# Fitting a nanobody to a bacterial ABM domain-containing protein

How can a small binder hold a surface that mixes greasy side chains, charges and exposed backbone? This site on a bacterial ABM domain-containing protein has all three, spread over helix and strand. Nonpolar groups gain from burial, while polar groups need partners to repay the water they lose.

Target sequence: MIIILARINVRPEKRRELRLTFQAIVEQLRKERGCLRANFYQAAENENEFLVVEEWATHKDTNDHLASDLITVLIGAGSLMVRPPEIMIHTVNNSKKFGSDYQ

Starting nanobody: QVQLQESGGGLVQAGGSLRLSCAASGILGEVLTRAWYRQTPGKQRERIAIINSDDTIKYVDSVKGRFTISRDDAKNTMYLQMNSLIPEDTAVYYCNLGELLNGRATFFWGRGTQVTVSS

Predicted starting complex, target first:
Amino acid sequence: MIIILARINVRPEKRRELRLTFQAIVEQLRKERGCLRANFYQAAENENEFLVVEEWATHKDTNDHLASDLITVLIGAGSLMVRPPEIMIHTVNNSKKFGSDYQ
Amino acid sequence: QVQLQESGGGLVQAGGSLRLSCAASGILGEVLTRAWYRQTPGKQRERIAIINSDDTIKYVDSVKGRFTISRDDAKNTMYLQMNSLIPEDTAVYYCNLGELLNGRATFFWGRGTQVTVSS
């Protein structure tokens, strides 16, 4: 499983435009093959800070996503941001729910 | 830090060909993606060709069969061969490179090169 985290700091006057743009992006992401989850969050402690969380089934699905038109929108939205987005790509080798049965 | 420089643009008659080059320097991490974009005045940049790290290549429909993206790893250079050019291909062409370094993905742009196709 692959997790992509995009940390975004919006220009305050562009916050509504960025929110609408990224709401549409995550709706499109959820339709892509191998997208397990895509969410767009606003930080409770800073209304101008946002996080996009993407979960992908395989490396192949992630590579196809990075080759898609949606990445163009993310990197082209820089005029709405105070700085380029911070994008982290994590490979998850193992996952376990906290508090589940430990069999 | 990655720096990109395009070359090979210019004026060409319709039906002609051009080859764009994009030389990269300062790569420290893994290259995720290599792409060509173009932009006409008043429009957003359009990605027209991409080659990813597994050598999967995609083109937009308007350039399929006419344009070819390629790379030369020894020279850290990517290319765009443009054949059968039409006036609608007139734009500023940008190269773009995605680098993965310590889990961080960063996308870099060249300065752009003008391509003008006259009828």

Structures and outcomes here are all computed, with each effect on binding judged from a model's score for a predicted interface. Numbering is sequential along each chain and follows no antibody scheme. Each round alters the best design so far, called the template.

## Round 1: L32→T

Binder L32, in CDR1, rests against target L66. What happens when it becomes the smaller, polar threonine?

The variant ranks worse and is set aside. T32 has no lasting contact, and binder T33 shifts from target L66 to A67, which binder N52 also meets. The helix probably loses useful nonpolar cover.

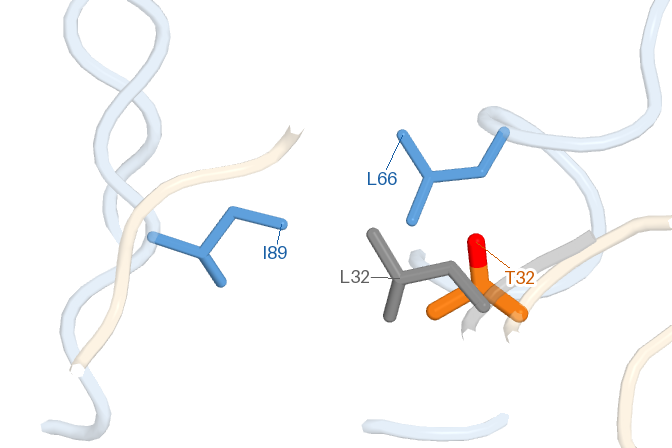
L32→T near target L66 and I89, with the old side chain gray, the new one orange and target residues blue. In every panel, a dashed line is a polar contact in that particular model; only those that persist from model to model count as bonds in the text.

## Round 2: F107→T

In CDR3, binder F107 lies against target I71, I75 and I87. How does threonine fare there?

It scores far below the template, and the model cannot place the binder reliably. Threonine is probably too small to span these isoleucines, which come from both helix and strand.

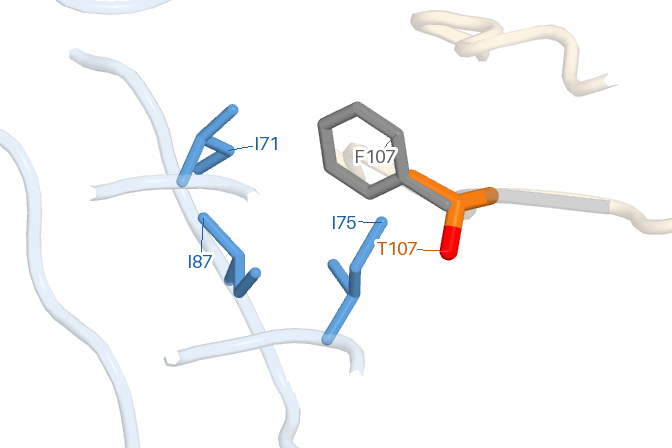
F107→T laid onto the template's pose, with target I71, I75 and I87.

## Round 3: A105→S and F107→W

Binder A105, in CDR3, forms a backbone hydrogen bond with target I87 and touches I87 and I89. Binder F107 meets the isoleucine cluster. What do an added hydroxyl and a larger ring do together?

The pair ranks far worse and is dropped. With no dependable pose and two replacements at once, this round cannot assign blame.

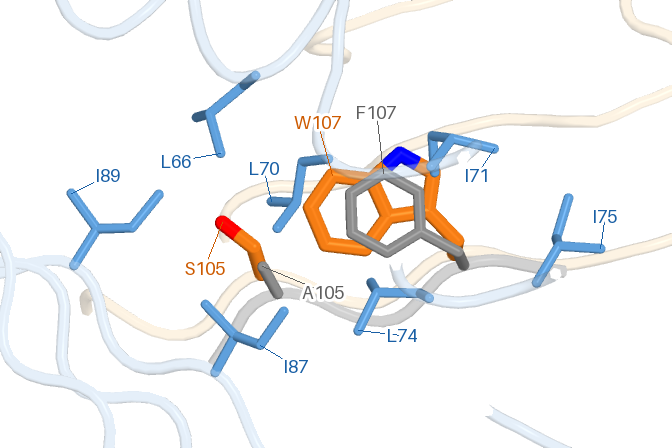
A105→S and F107→W near target L66, I71, I75, I87 and I89.

## Round 4: R104→V

Binder R104, in CDR3, lies along target E86 and M88, forming a salt bridge with E86. What follows from substituting valine?

The replacement is predicted to be harmful. V104 keeps M88 but loses E86, and the hydrogen bond from binder framework Y37 to target T72 disappears. Arginine's reach and charge probably matter here.

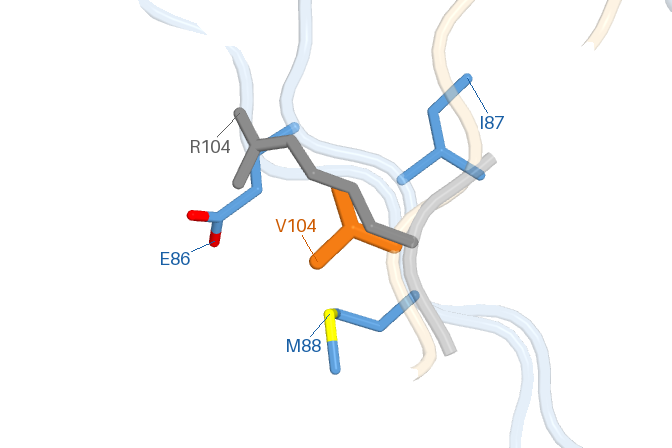
R104→V beside target E86, I87 and M88.

## Round 5: T33→K and R104→P

Binder T33, in CDR1, touches target L66, while binder R104 pairs with target E86. How do lysine and proline compare?

This design scores far below the template, and its pose is uncertain. Lysine brings charge near a leucine, and proline removes the salt bridge and constrains the backbone. Either could be responsible.

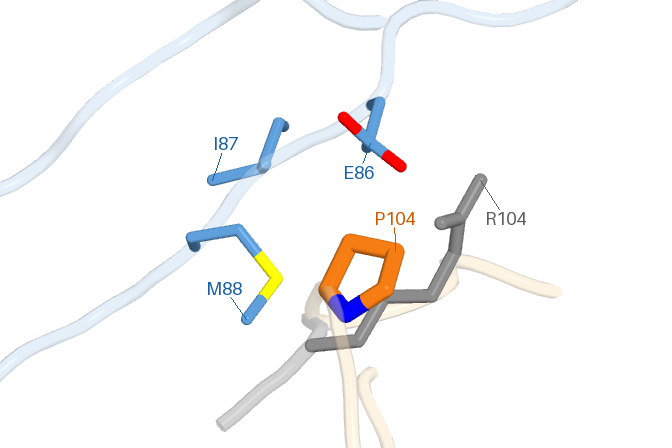
R104→P laid onto the template's pose, with target E86, I87 and M88.

## Round 6: I50→T and L100→F

Binder I50, in CDR2, covers target A67, and binder L100, in CDR3, meets target I89. What if the first turns polar and the second aromatic?

The combination is predicted to be strongly deleterious, leaving no trustworthy pose. Lost nonpolar cover and crowding are both plausible, but cannot be separated.

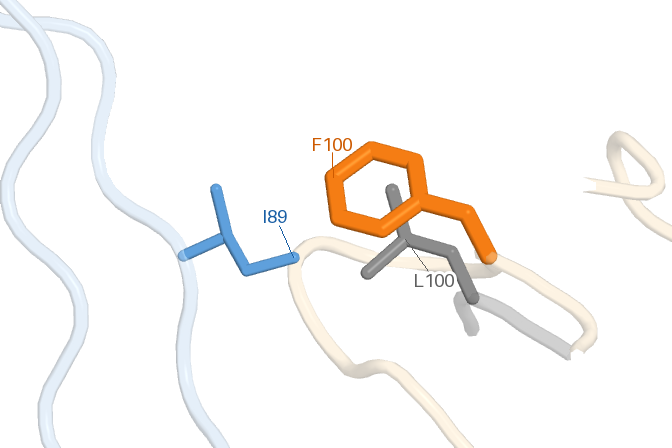
L100→F beside target I89.

## Round 7: L100→W and G103→R

Both binder L100 and G103 engage target I89, the leucine by its side chain and the glycine by a backbone hydrogen bond. What does enlarging both CDR3 residues do?

The variant ranks far worse and is discarded. The model settles on no convincing arrangement. Added bulk may disturb the loop, though neither replacement is tested alone.

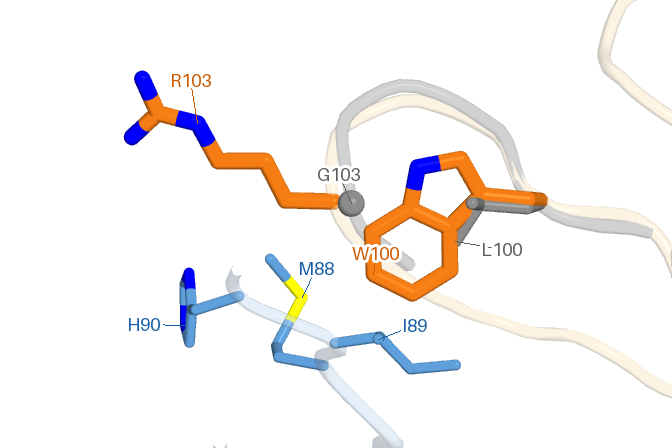
L100→W and G103→R laid onto the template's pose, with target M88, I89 and H90.

## Round 8: L32→G and A105→T

Binder L32 touches target L66, and binder A105 sits against target I87 and I89. What comes of removing one side chain and branching the other?

The result scores far below the template, without a reliable pose. Losing leucine may hurt, as in round 1, and threonine may crowd the strand. Their shares are unknown.

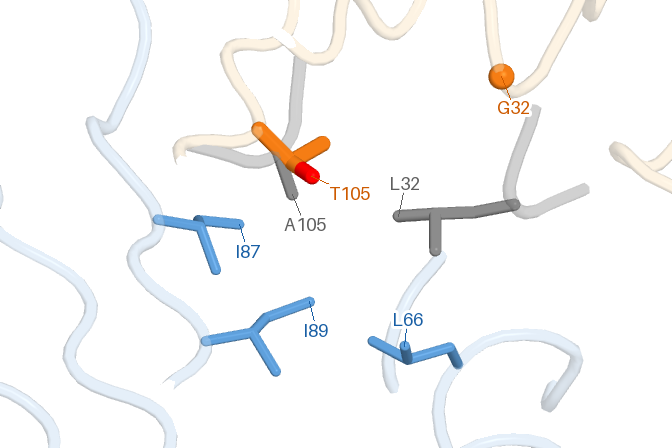
L32→G and A105→T with target L66, I87 and I89.

## Round 9: L100→I

Binder L100 leans on target I89. Does it matter where its side chain branches?

Isoleucine ranks worse, so leucine stays. I100 still meets I89, although the bond from binder Y37 to target T72 is lost. Branching nearer the backbone may subtly alter the fit.

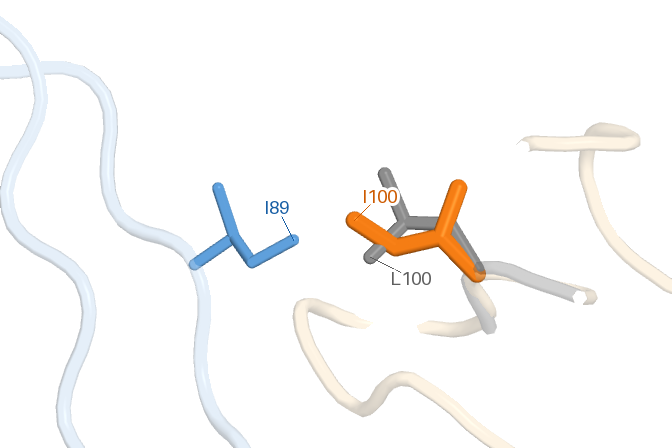
L100→I beside target I89.

## Round 10: G103→L

Binder G103 bonds to the backbone of target I89. What does a leucine side chain do there?

It is predicted to be harmful and is not kept. The backbone bond survives and leucine finds no new partner, so the contacts leave the decline unexplained.

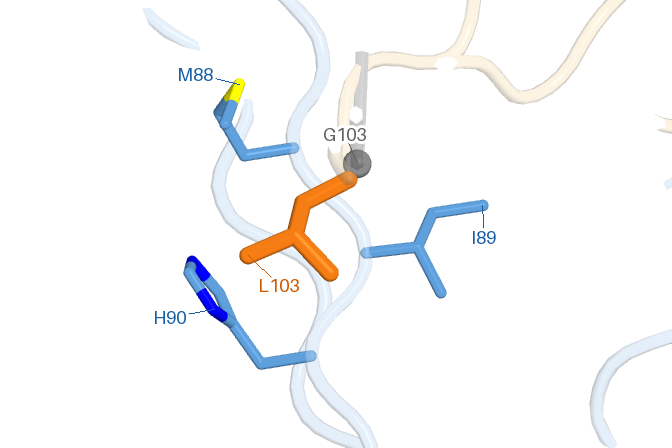
G103→L near target M88, I89 and H90.

## Round 11: R104→N

Binder R104 contacts target E86 and M88. How does neutral, polar asparagine compare?

It scores below the template. Like valine, N104 retains M88 but loses E86, and the bond from binder Y37 to target T72 goes too. Polarity alone apparently cannot replace a long, positive side chain.

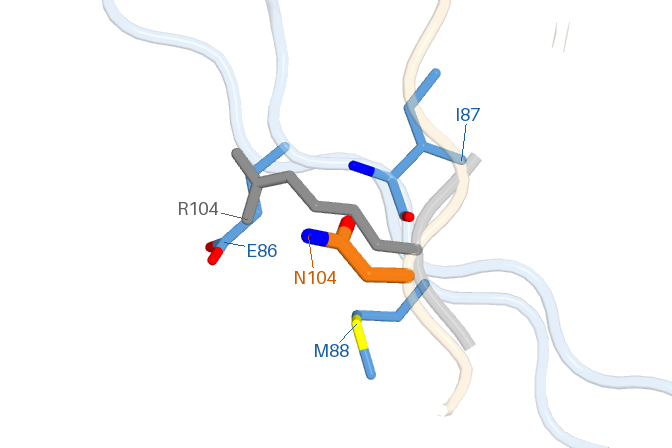
R104→N beside target E86, I87 and M88.

## Round 12: G103→F

Binder G103 holds target I89 through backbone alone. What does an aromatic ring change?

The variant ranks worse, leaving the template unchanged. F103 keeps the backbone bond and also reaches target H90. That extra contact is evidently not enough, and the source of the penalty is unclear.

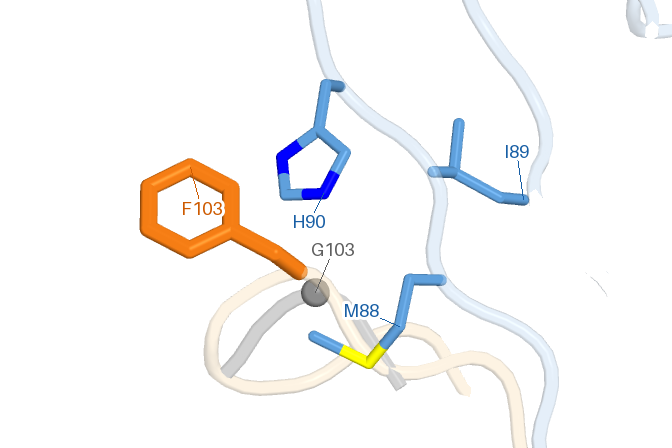
G103→F near target M88, I89 and H90.

## Round 13: T56→N

Binder T56, in CDR2, only grazes target K60. What happens with asparagine?

The replacement is predicted to be beneficial and enters the template. N56 lightly brushes target K60 and D64. Nearby, binder N52 gains a hydrogen bond to the backbone of target N63, and binder D54 also bonds to N63, while the bond from binder Y37 to target T72 is lost. The benefit seems indirect, with CDR2 settling against the polar part of the helix.

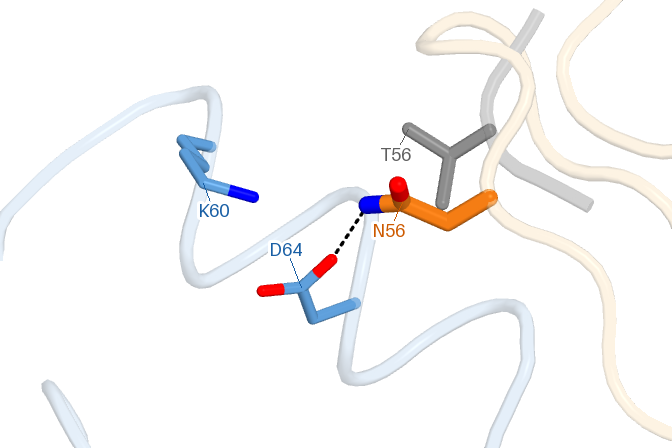
T56→N near target K60 and D64.

## Round 14: F107→W

In the current template, binder F107 touches only target I75. How does tryptophan fare as the sole replacement?

It ranks better and is carried forward. W107 reaches target L66, I75 and I87, and binder N52 now rests against target N63. The larger ring probably bridges helix and strand more fully. This casts suspicion on A105→S in round 3, although that design also lacked N56.

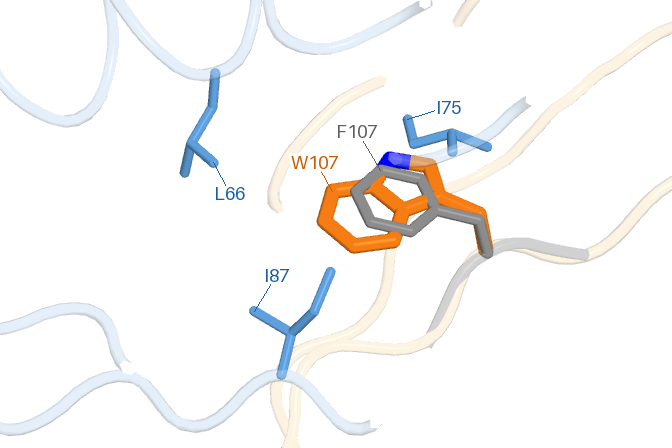
F107→W with target L66, I75 and I87.

## Round 15: N52→M

Binder N52, in CDR2, lies against target N63 and hydrogen-bonds to its backbone and to target D64. What if it becomes methionine?

The variant scores far below the template and is rejected. M52 touches target N63, L66 and A67, and binder K58 gains contact with A67. However, the asparagine's hydrogen bonds vanish, binder S53 loses its bond to N63, and binder L32 and T33 leave L66. Nonpolar contact seems a poor exchange for this polar network.

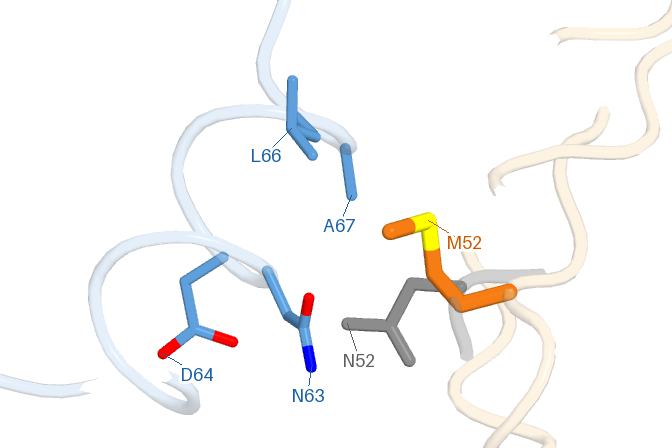
N52→M with target N63, D64, L66 and A67.

## Round 16: G98→M and G103→N

In CDR3, binder G98 has no persistent target contact, and binder G103 bonds to the backbone of target I89. What does giving both side chains do?

The pair scores above the template, and both replacements are kept. M98 meets target L66, while N103 preserves the backbone bond and touches target H90. Binder W107 leaves L66, and binder N52 loses its bond to target D64. Methionine may cover L66 better, but neither replacement can claim the credit alone.

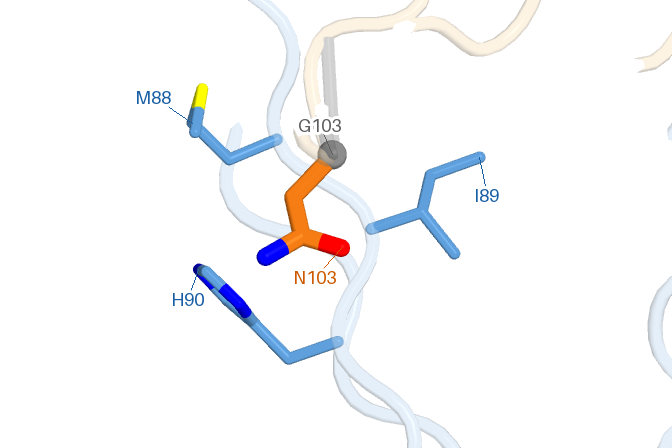
G103→N near target M88, I89 and H90.

## Round 17: N103→V

Binder N103 bonds to the backbone of target I89 and touches H90. Does it matter if nonpolar valine takes its place?

The replacement is predicted to be neutral, and N103 stays. Valine makes the same contacts, suggesting that asparagine's amide adds little.

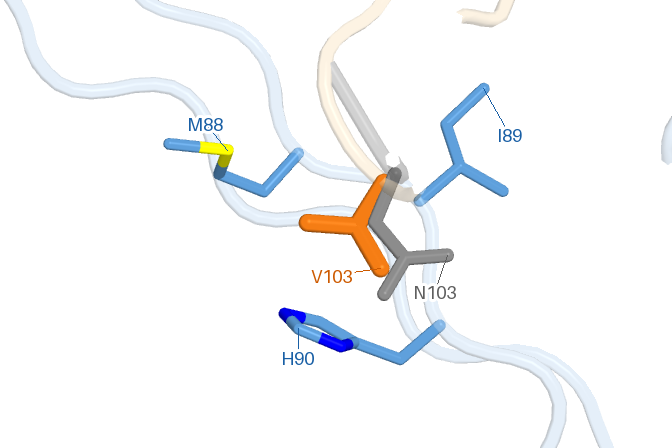
N103→V near target M88, I89 and H90.

## The resulting nanobody

The best design is that of round 16, carrying T56→N, G98→M, G103→N and F107→W. It ranks far better than the start, and its interface is predicted with confidence.

Final sequence: QVQLQESGGGLVQAGGSLRLSCAASGILGEVLTRAWYRQTPGKQRERIAIINSDDNIKYVDSVKGRFTISRDDAKNTMYLQMNSLIPEDTAVYYCNLMELLNNRATWFWGRGTQVTVSS

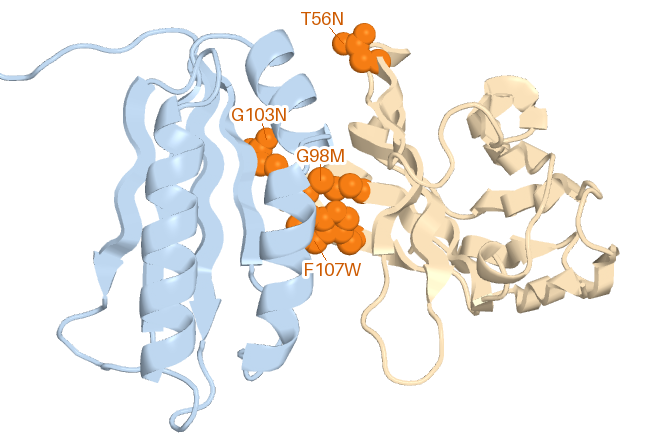
The final complex, with the target pale blue, the binder pale orange and the changed side chains as orange spheres.

## What does this target want from a binder?

The predictions favor a CDR3 that pairs with the target's strand, through backbone bonds from binder 103 to I89 and from binder 105 to I87. Around these, they favor leucine at binder 100 and arginine at 104, although arginine's salt bridge to target E86 is absent from the final model. Alanine at 105 looks safest, since serine and threonine appear only in poorly ranked pairs. At 103, asparagine and valine score alike alongside M98, whereas leucine and phenylalanine, tested without it, score below glycine.

The target's nonpolar patch appears to want broad cover. Binder W107 spans target I75 and I87, framework W109 adds to I75, and binder L32, T33 and M98 surround target L66. Binder I50 covers target A67.

The polar part of the helix favors hydrogen-bonding side chains. In the final model, binder N52, S53 and D54 engage target N63, binder N56 bonds to target D64, and binder R47 and K58 form salt bridges with target D69.

The predictions argue against small polar residues at binder 32 or 107, isoleucine at 100, short neutral residues at 104 and methionine at 52. An added contact is no guarantee of a better rank, especially when it displaces existing hydrogen bonds.